Biochemist: The target is a fumarylacetoacetase-like C-terminal domain-containing protein from Muribaculaceae: MKIIRLTGSEPLSDIDFHPDSALLLPGRPLFYPDFGGDWHACLFLAIRINRLGKSVSEKFASRYYDSFSLALHFIPVDPSAMPPGVLSGLDSSITHGSWLSAAQLAGGVTIAADCQPCCPAGFTLPSDTDVNRVIARVSTYTTLRMGDILLLPLPVSPLPLSPRTHIALSAADTAIISLKIV

The starting design is a 93-residue minibinder: MLERMRKVINKLSKEGKRKFKEFLEFLRKATLEGKVGKMFSEFRKFLNEVIDDDDKAAFDVLNDLLAILYNADSKELFEKKDKLVKDAIKVVS

The predicted pose of the binder on its target:
Amino acid sequence: MKIIRLTGSEPLSDIDFHPDSALLLPGRPLFYPDFGGDWHACLFLAIRINRLGKSVSEKFASRYYDSFSLALHFIPVDPSAMPPGVLSGLDSSITHGSWLSAAQLAGGVTIAADCQPCCPAGFTLPSDTDVNRVIARVSTYTTLRMGDILLLPLPVSPLPLSPRTHIALSAADTAIISLKIV
Amino acid sequence: MLERMRKVINKLSKEGKRKFKEFLEFLRKATLEGKVGKMFSEFRKFLNEVIDDDDKAAFDVLNDLLAILYNADSKELFEKKDKLVKDAIKVVS
């Protein structure tokens, strides 16, 4: 399995691939890296691919997923000293929460860290149309396989990381991520 | 799989059945030649021309067929893939 992370708006140059070794398993602690200076976490919507697909048309893209979560990508505050291929390959640099259905997200979400609201006012999740368009775009270049994870950026400021802290994220009052940083 | 395929075929017009047979013959040729790269683009073209957008059962069985044919071949699987596509062609005919 692999992780496909979108890093920006419309240009296709904003697609990064991560190996499965980049996945920090849910419930495992994050060890604060002793390299790279200061770190923060960027927030994403996670979508799990449920079947093999390539060159998927936008019209049929919704057939290729049924599960959603939140995800965090751990990256140096200043990534410029590290080559992009190294950044995408870092061990334990991505974690996600429990997998939810579309119905569990349908009422909208309030994303909170440490039980405090952290979403900007008027925040909404990417639409099915947005997800479908991304699936059609990325499947031109890579084969989607069952278990692959697609990450779409959320308009939330990066979360600072510090040793001996805890990040808890929830959506619609459902706890999604509980991460201990050691 | 062939029972599911038969249900799909029974809903198609004469023109739809002809296009379905052409698609399956393409898949067989691609399988025999080991040239799987165009399978999904031809599948998308077939879906747009022949299968109702809301027919999930038709989509599922055809996507399952492609997933079998598209995966890396082994010698023991090659004959099974060819037989599967030949049997599907007979059902359409």

Where do they meet?

Structural biologist: Mainly the binder's third and fourth helices and their connecting loop cover target residues K59, F60, R63 and Y64, which are helical, and loop residues including R51, L52, K54, S55, S57 and T143. All structures and binding outcomes here are computer predictions rather than measurements.

Biochemist: Take binder D53->P. This loop aspartate packs against target K59, forms a salt bridge with it, and hydrogen-bonds through its backbone to R63. What happens?

Structural biologist: The mutant ranks far better and becomes the working design. Proline keeps the backbone bond and rests on target K59 and F60. Binder N48 gains contacts with target S57 and K59, while binder N63 loses its bond to target Y64. A stiffer loop and extra nonpolar contact probably outweigh the lost salt bridge.

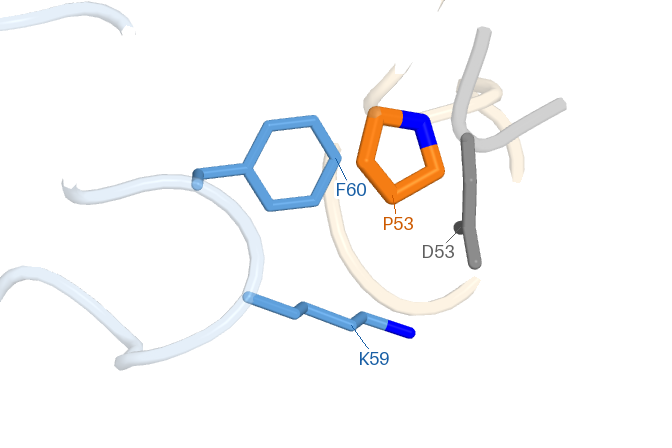
Binder D53->P beside target K59 and F60, with the old side chain gray, the new one orange and target residues blue. In every panel, a dashed line is a polar contact in that particular model; the text follows the consensus of the predictions, so the two can differ.

Biochemist: In helix 3, binder F40 lies across target L52, G53, K54 and T143. How about F40->H?

Structural biologist: That is a predicted loss. Histidine reaches only L52 and K54, suggesting that a smaller, more polar ring covers this loop poorly.

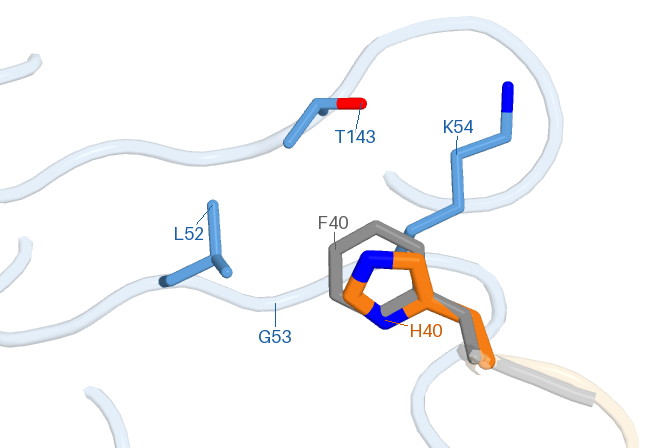
Binder F40->H with target L52, G53, K54 and T143.

Biochemist: And F59->Y? This helix 4 phenylalanine sits among target R51, F60, R63 and Y64.

Structural biologist: It ranks far worse. The mutant cannot be placed reliably on the target, so its contacts are unknown. Perhaps the pocket cannot accommodate an added hydroxyl.

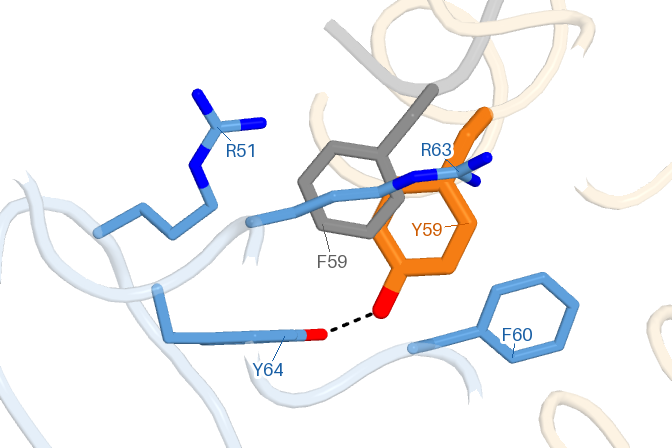
Binder F59->Y with target R51, F60, R63 and Y64.

Biochemist: Binder K56, in the same helix, leans on target R63 near the similarly positive R51. What does K56->Y do?

Structural biologist: The ranking hardly moves, so lysine stays. Tyrosine still meets R63, and binder D60 gains a salt bridge to that arginine, but the binder loop loses its backbone bonds there. These changes and the relieved repulsion may cancel out.

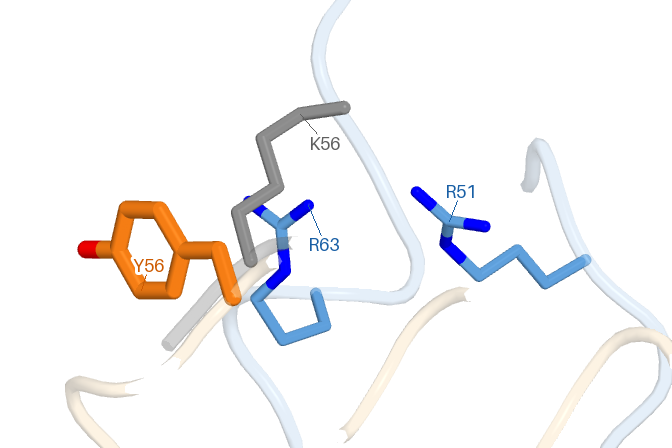
Binder K56->Y with target R51 and R63.

Biochemist: What about F43->V, in helix 3, where the ring only grazes target Y64?

Structural biologist: A large predicted loss follows. Valine makes no lasting target contact, and binder R44 stops packing against target S57. The modest contact changes hardly explain the drop; the ring may support the binder's own helix packing.

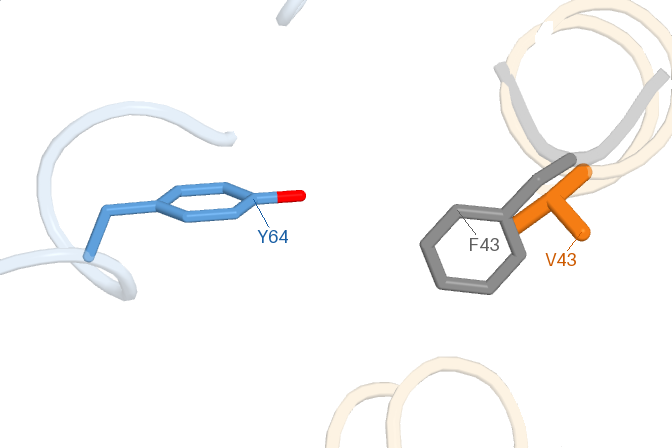
Binder F43->V with target Y64.

Biochemist: One turn along, binder L47 rests against target F60. How does L47->K fare?

Structural biologist: It ranks far worse, with no dependable bound arrangement. The likely problem is putting a charge where a nonpolar side chain covers an aromatic ring.

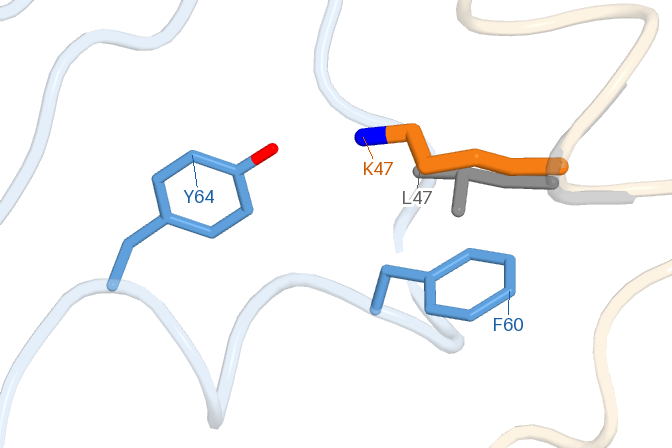
Binder L47->K with target F60 and Y64.

Biochemist: And D52->E, at a binder loop position that just brushes target F60?

Structural biologist: The result is essentially level, and aspartate stays. Glutamate is equally peripheral, so its extra length seems to offer nothing.

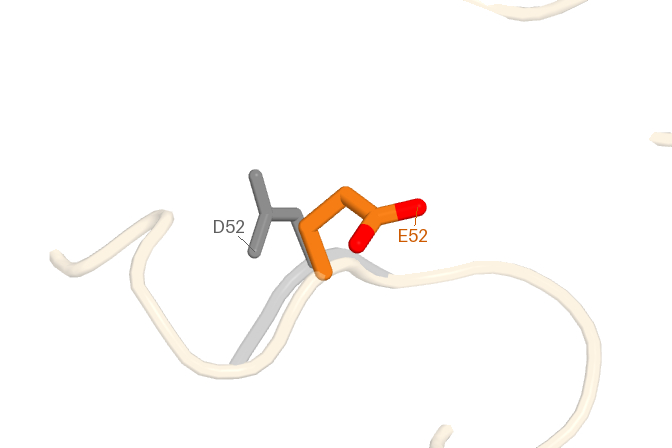
Binder D52->E, with no target residue near enough to draw.

Biochemist: Binder R44, in helix 3, hydrogen-bonds to the backbone of target S55 and V56 and lies against S55 and S57. What comes of R44->N?

Structural biologist: A predicted gain, which the working design takes on. Asparagine bonds to the backbone of target K54 and S55. Binder L66 also meets target L52, and binder Y70 bonds to target R145. A short amide may fit this exposed backbone better, letting neighbouring side chains settle.

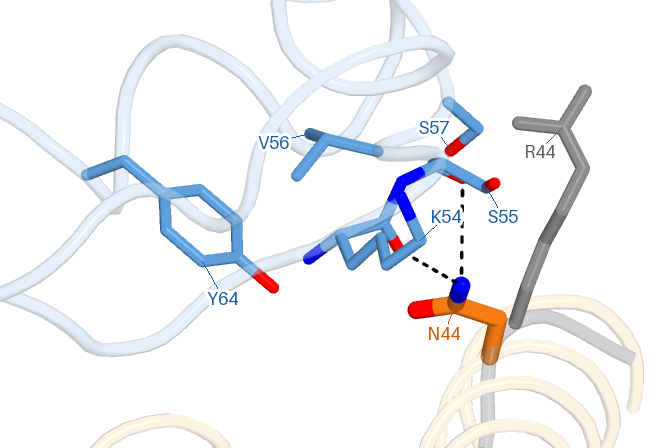
Binder R44->N with target K54, S55, V56, S57 and Y64.

Biochemist: What about I9->K, in helix 1, where isoleucine has no consistent target contact?

Structural biologist: It ranks about the same and is not kept. Lysine also stays clear of the target, probably explaining the indifference.

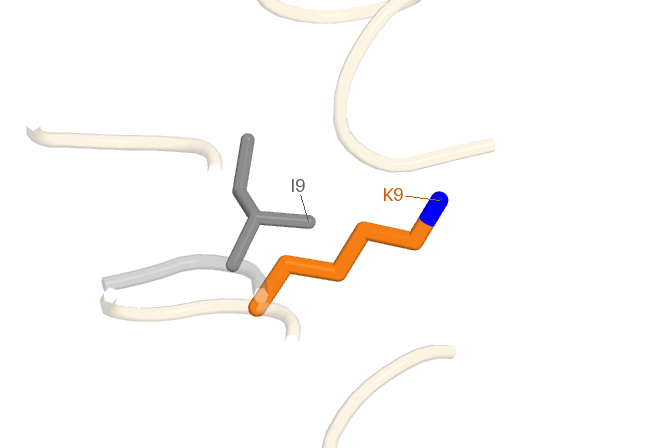
Binder I9->K, with no target residue within drawing range.

Biochemist: Binder loop residue I51 touches target F60. How does I51->T compare?

Structural biologist: The predicted loss is large. Threonine still touches F60, but binder F40, N48 and L66 lose packing against target T143, K59 and L52, respectively. A smaller, polar side chain probably seats the loop less well, with effects across the interface.

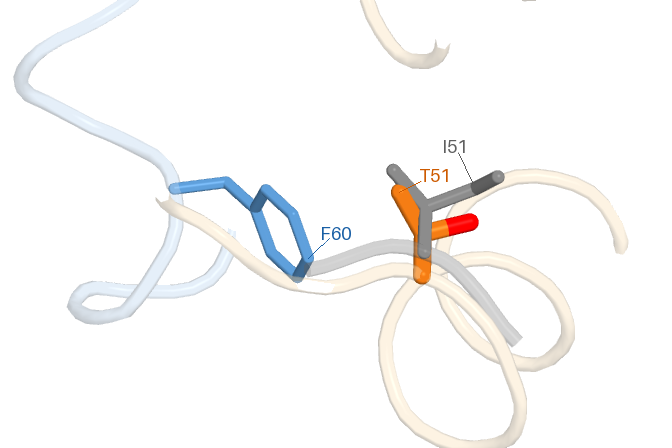
Binder I51->T with target F60.

Biochemist: And D54->A, in that loop, where aspartate scarcely reaches target R63?

Structural biologist: There is no appreciable change, so aspartate remains. Alanine hydrogen-bonds to R63 through its backbone, which requires no particular side chain.

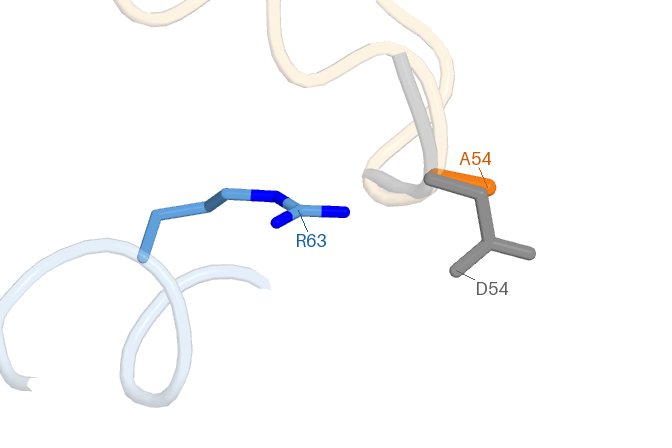
Binder D54->A with target R63.

Biochemist: Back at the leucine against target F60, what does L47->I do?

Structural biologist: It roughly ties with the working design, which keeps leucine. Isoleucine preserves the contact, and binder N48 also reaches target F60. Taken with the lysine mutant, this suggests that nonpolar character matters more here than branching.

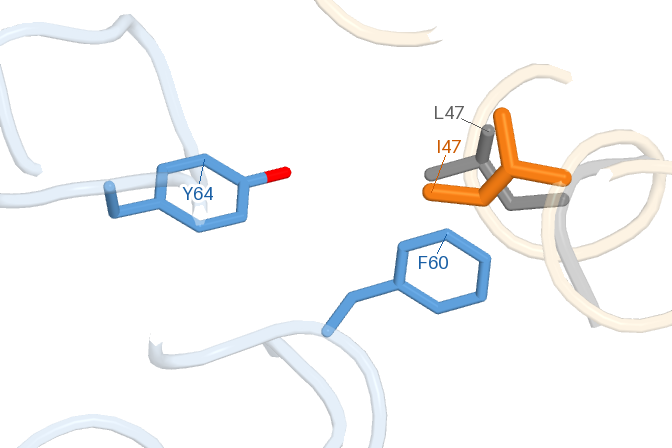
Binder L47->I with target F60 and Y64.

Biochemist: How about F59->G, at the position surrounded by target R51, F60, R63 and Y64?

Structural biologist: This mutant ranks far worse. Glycine offers only a backbone bond to R63, and binder P53 and K56 lose contacts with that arginine. It presumably empties the pocket and may loosen the helix. With tyrosine also disfavored, the pocket seems closely matched to phenylalanine.

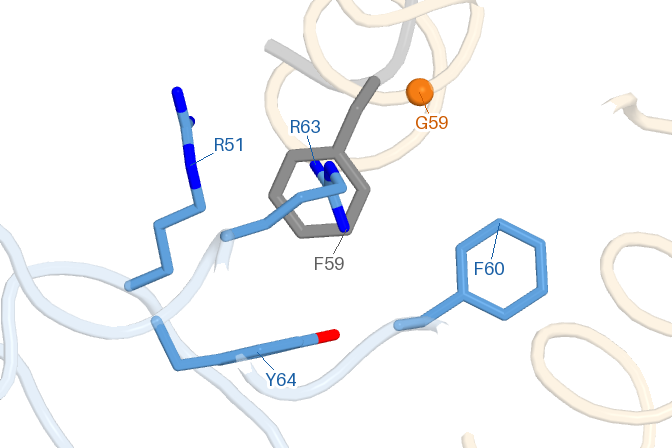
Binder F59->G with target R51, F60, R63 and Y64.

Biochemist: And F40->M, replacing the ring over target L52, G53, K54 and T143?

Structural biologist: It ranks worse. Like histidine, methionine holds only L52 and K54, and binder Y70 loses its bond to target R145. Being nonpolar is apparently insufficient here.

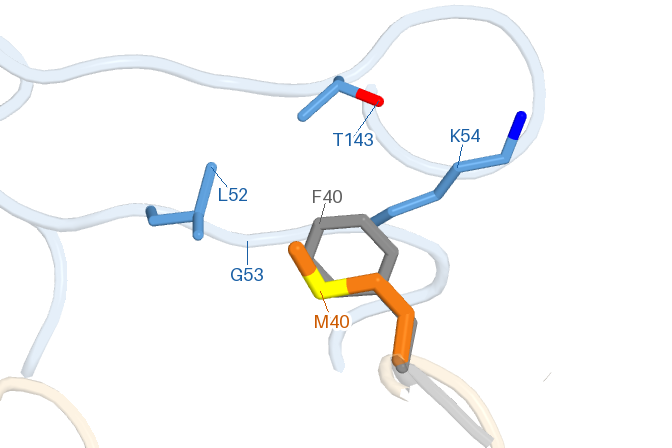
Binder F40->M with target L52, G53, K54 and T143.

Biochemist: D52->Q neutralizes the binder loop residue that skims target F60. Does it matter?

Structural biologist: The ranking holds steady, and the substitution is left out. Glutamine remains at the fringe, so neither charge nor length appears important here.

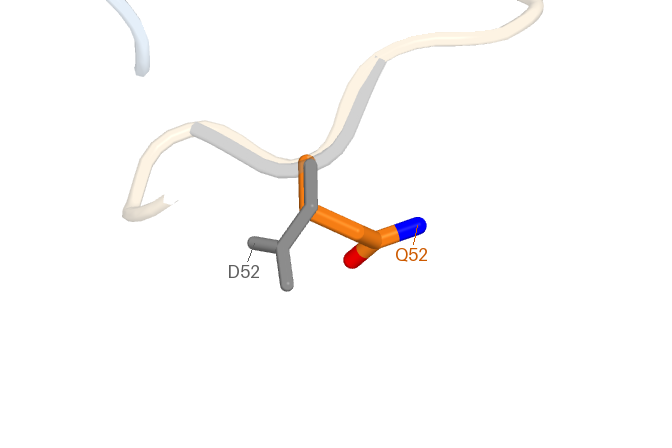
Binder D52->Q, with no target residue close enough to show.

Biochemist: What about K81->G, in helix 5, where lysine makes no persistent target contact?

Structural biologist: It ranks better and joins the working design. Glycine makes no persistent contact either, so the interface contacts do not explain this gain.

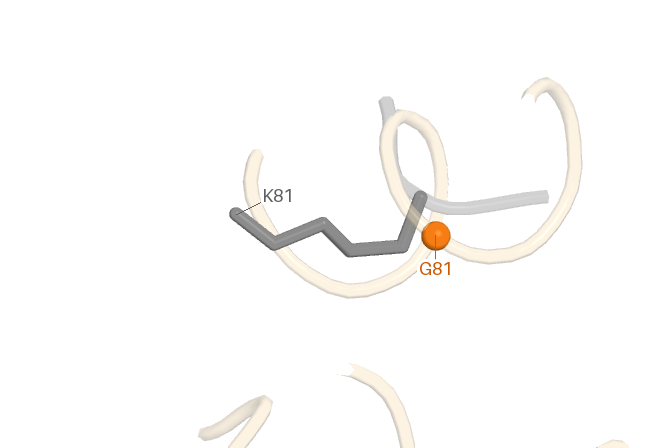
Binder K81->G, with no target residue near enough to draw.

Biochemist: Binder N63, in helix 4, lies against target R51 and hydrogen-bonds to the L52 backbone. What follows from N63->Q?

Structural biologist: A predicted loss. Glutamine keeps both interactions and adds packing against L52, so the contacts give no clear cause. The longer side chain may need a less comfortable conformation to make the same bond.

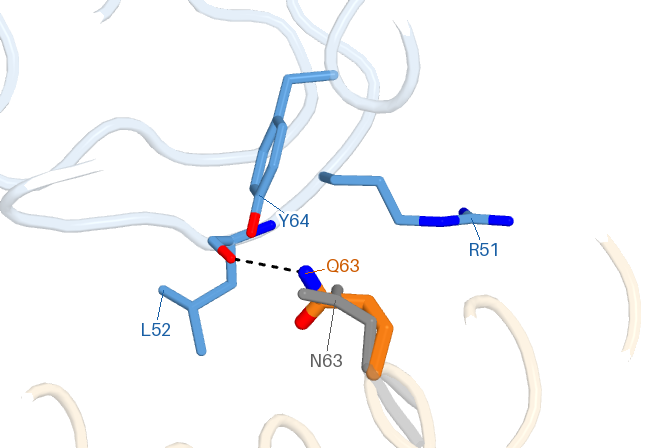
Binder N63->Q with target R51, L52 and Y64.

Biochemist: And F40->L, again at the ring covering target L52, G53, K54 and T143?

Structural biologist: Leucine ranks worse. It retains all but G53, while binder N44 shifts a backbone-directed bond from target K54 to S57 and binder L66 leaves target L52. Every replacement tried here loses G53, suggesting that a broad, flat ring best covers that stretch of backbone.

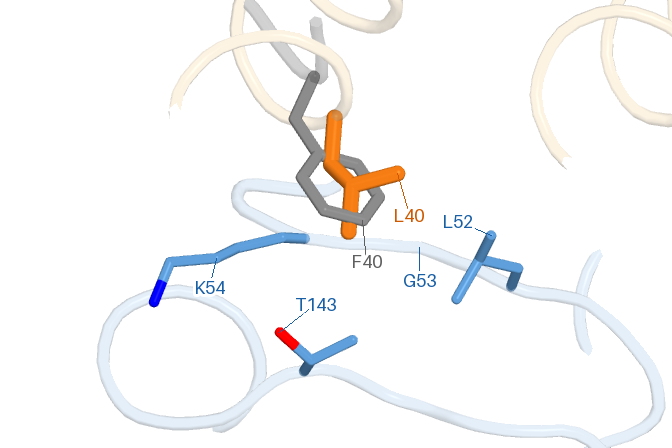
Binder F40->L with target L52, G53, K54 and T143.

Biochemist: Which design comes out best overall?

Structural biologist: The one carrying D53->P/R44->N/K81->G, which ranks far better than the start and has a confidently predicted interface: MLERMRKVINKLSKEGKRKFKEFLEFLRKATLEGKVGKMFSEFNKFLNEVIDPDDKAAFDVLNDLLAILYNADSKELFEKGDKLVKDAIKVVS

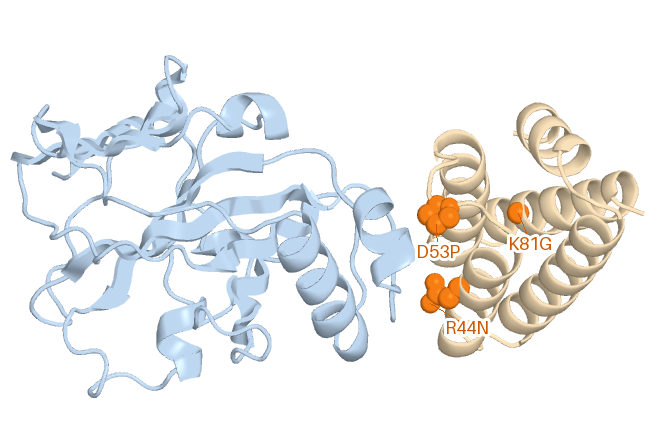
The final complex, with the target pale blue, the binder pale orange and side chains that differ from the start as orange spheres.

Biochemist: So what does this target want from a binder?

Structural biologist: The predictions favor nonpolar cover around target F60, supplied by binder leucine or isoleucine at 47, isoleucine at 51, proline at 53 and phenylalanine at 59. Along the target loop from L52 to S55, they favor binder phenylalanine at 40 and short asparagine amides at 44 and 63 that bond to exposed backbone. Binder F43 is preferred over valine despite little direct contact, and glycine at 81 helps for unclear reasons. Binder positions 9, 52, 54 and 56 tolerate the substitutions tried.

They disfavor charge at binder position 47, a small polar residue at 51, removing or hydroxylating the ring at 59, lengthening the amide at 63, and side chains at 40 that leave target G53 uncovered.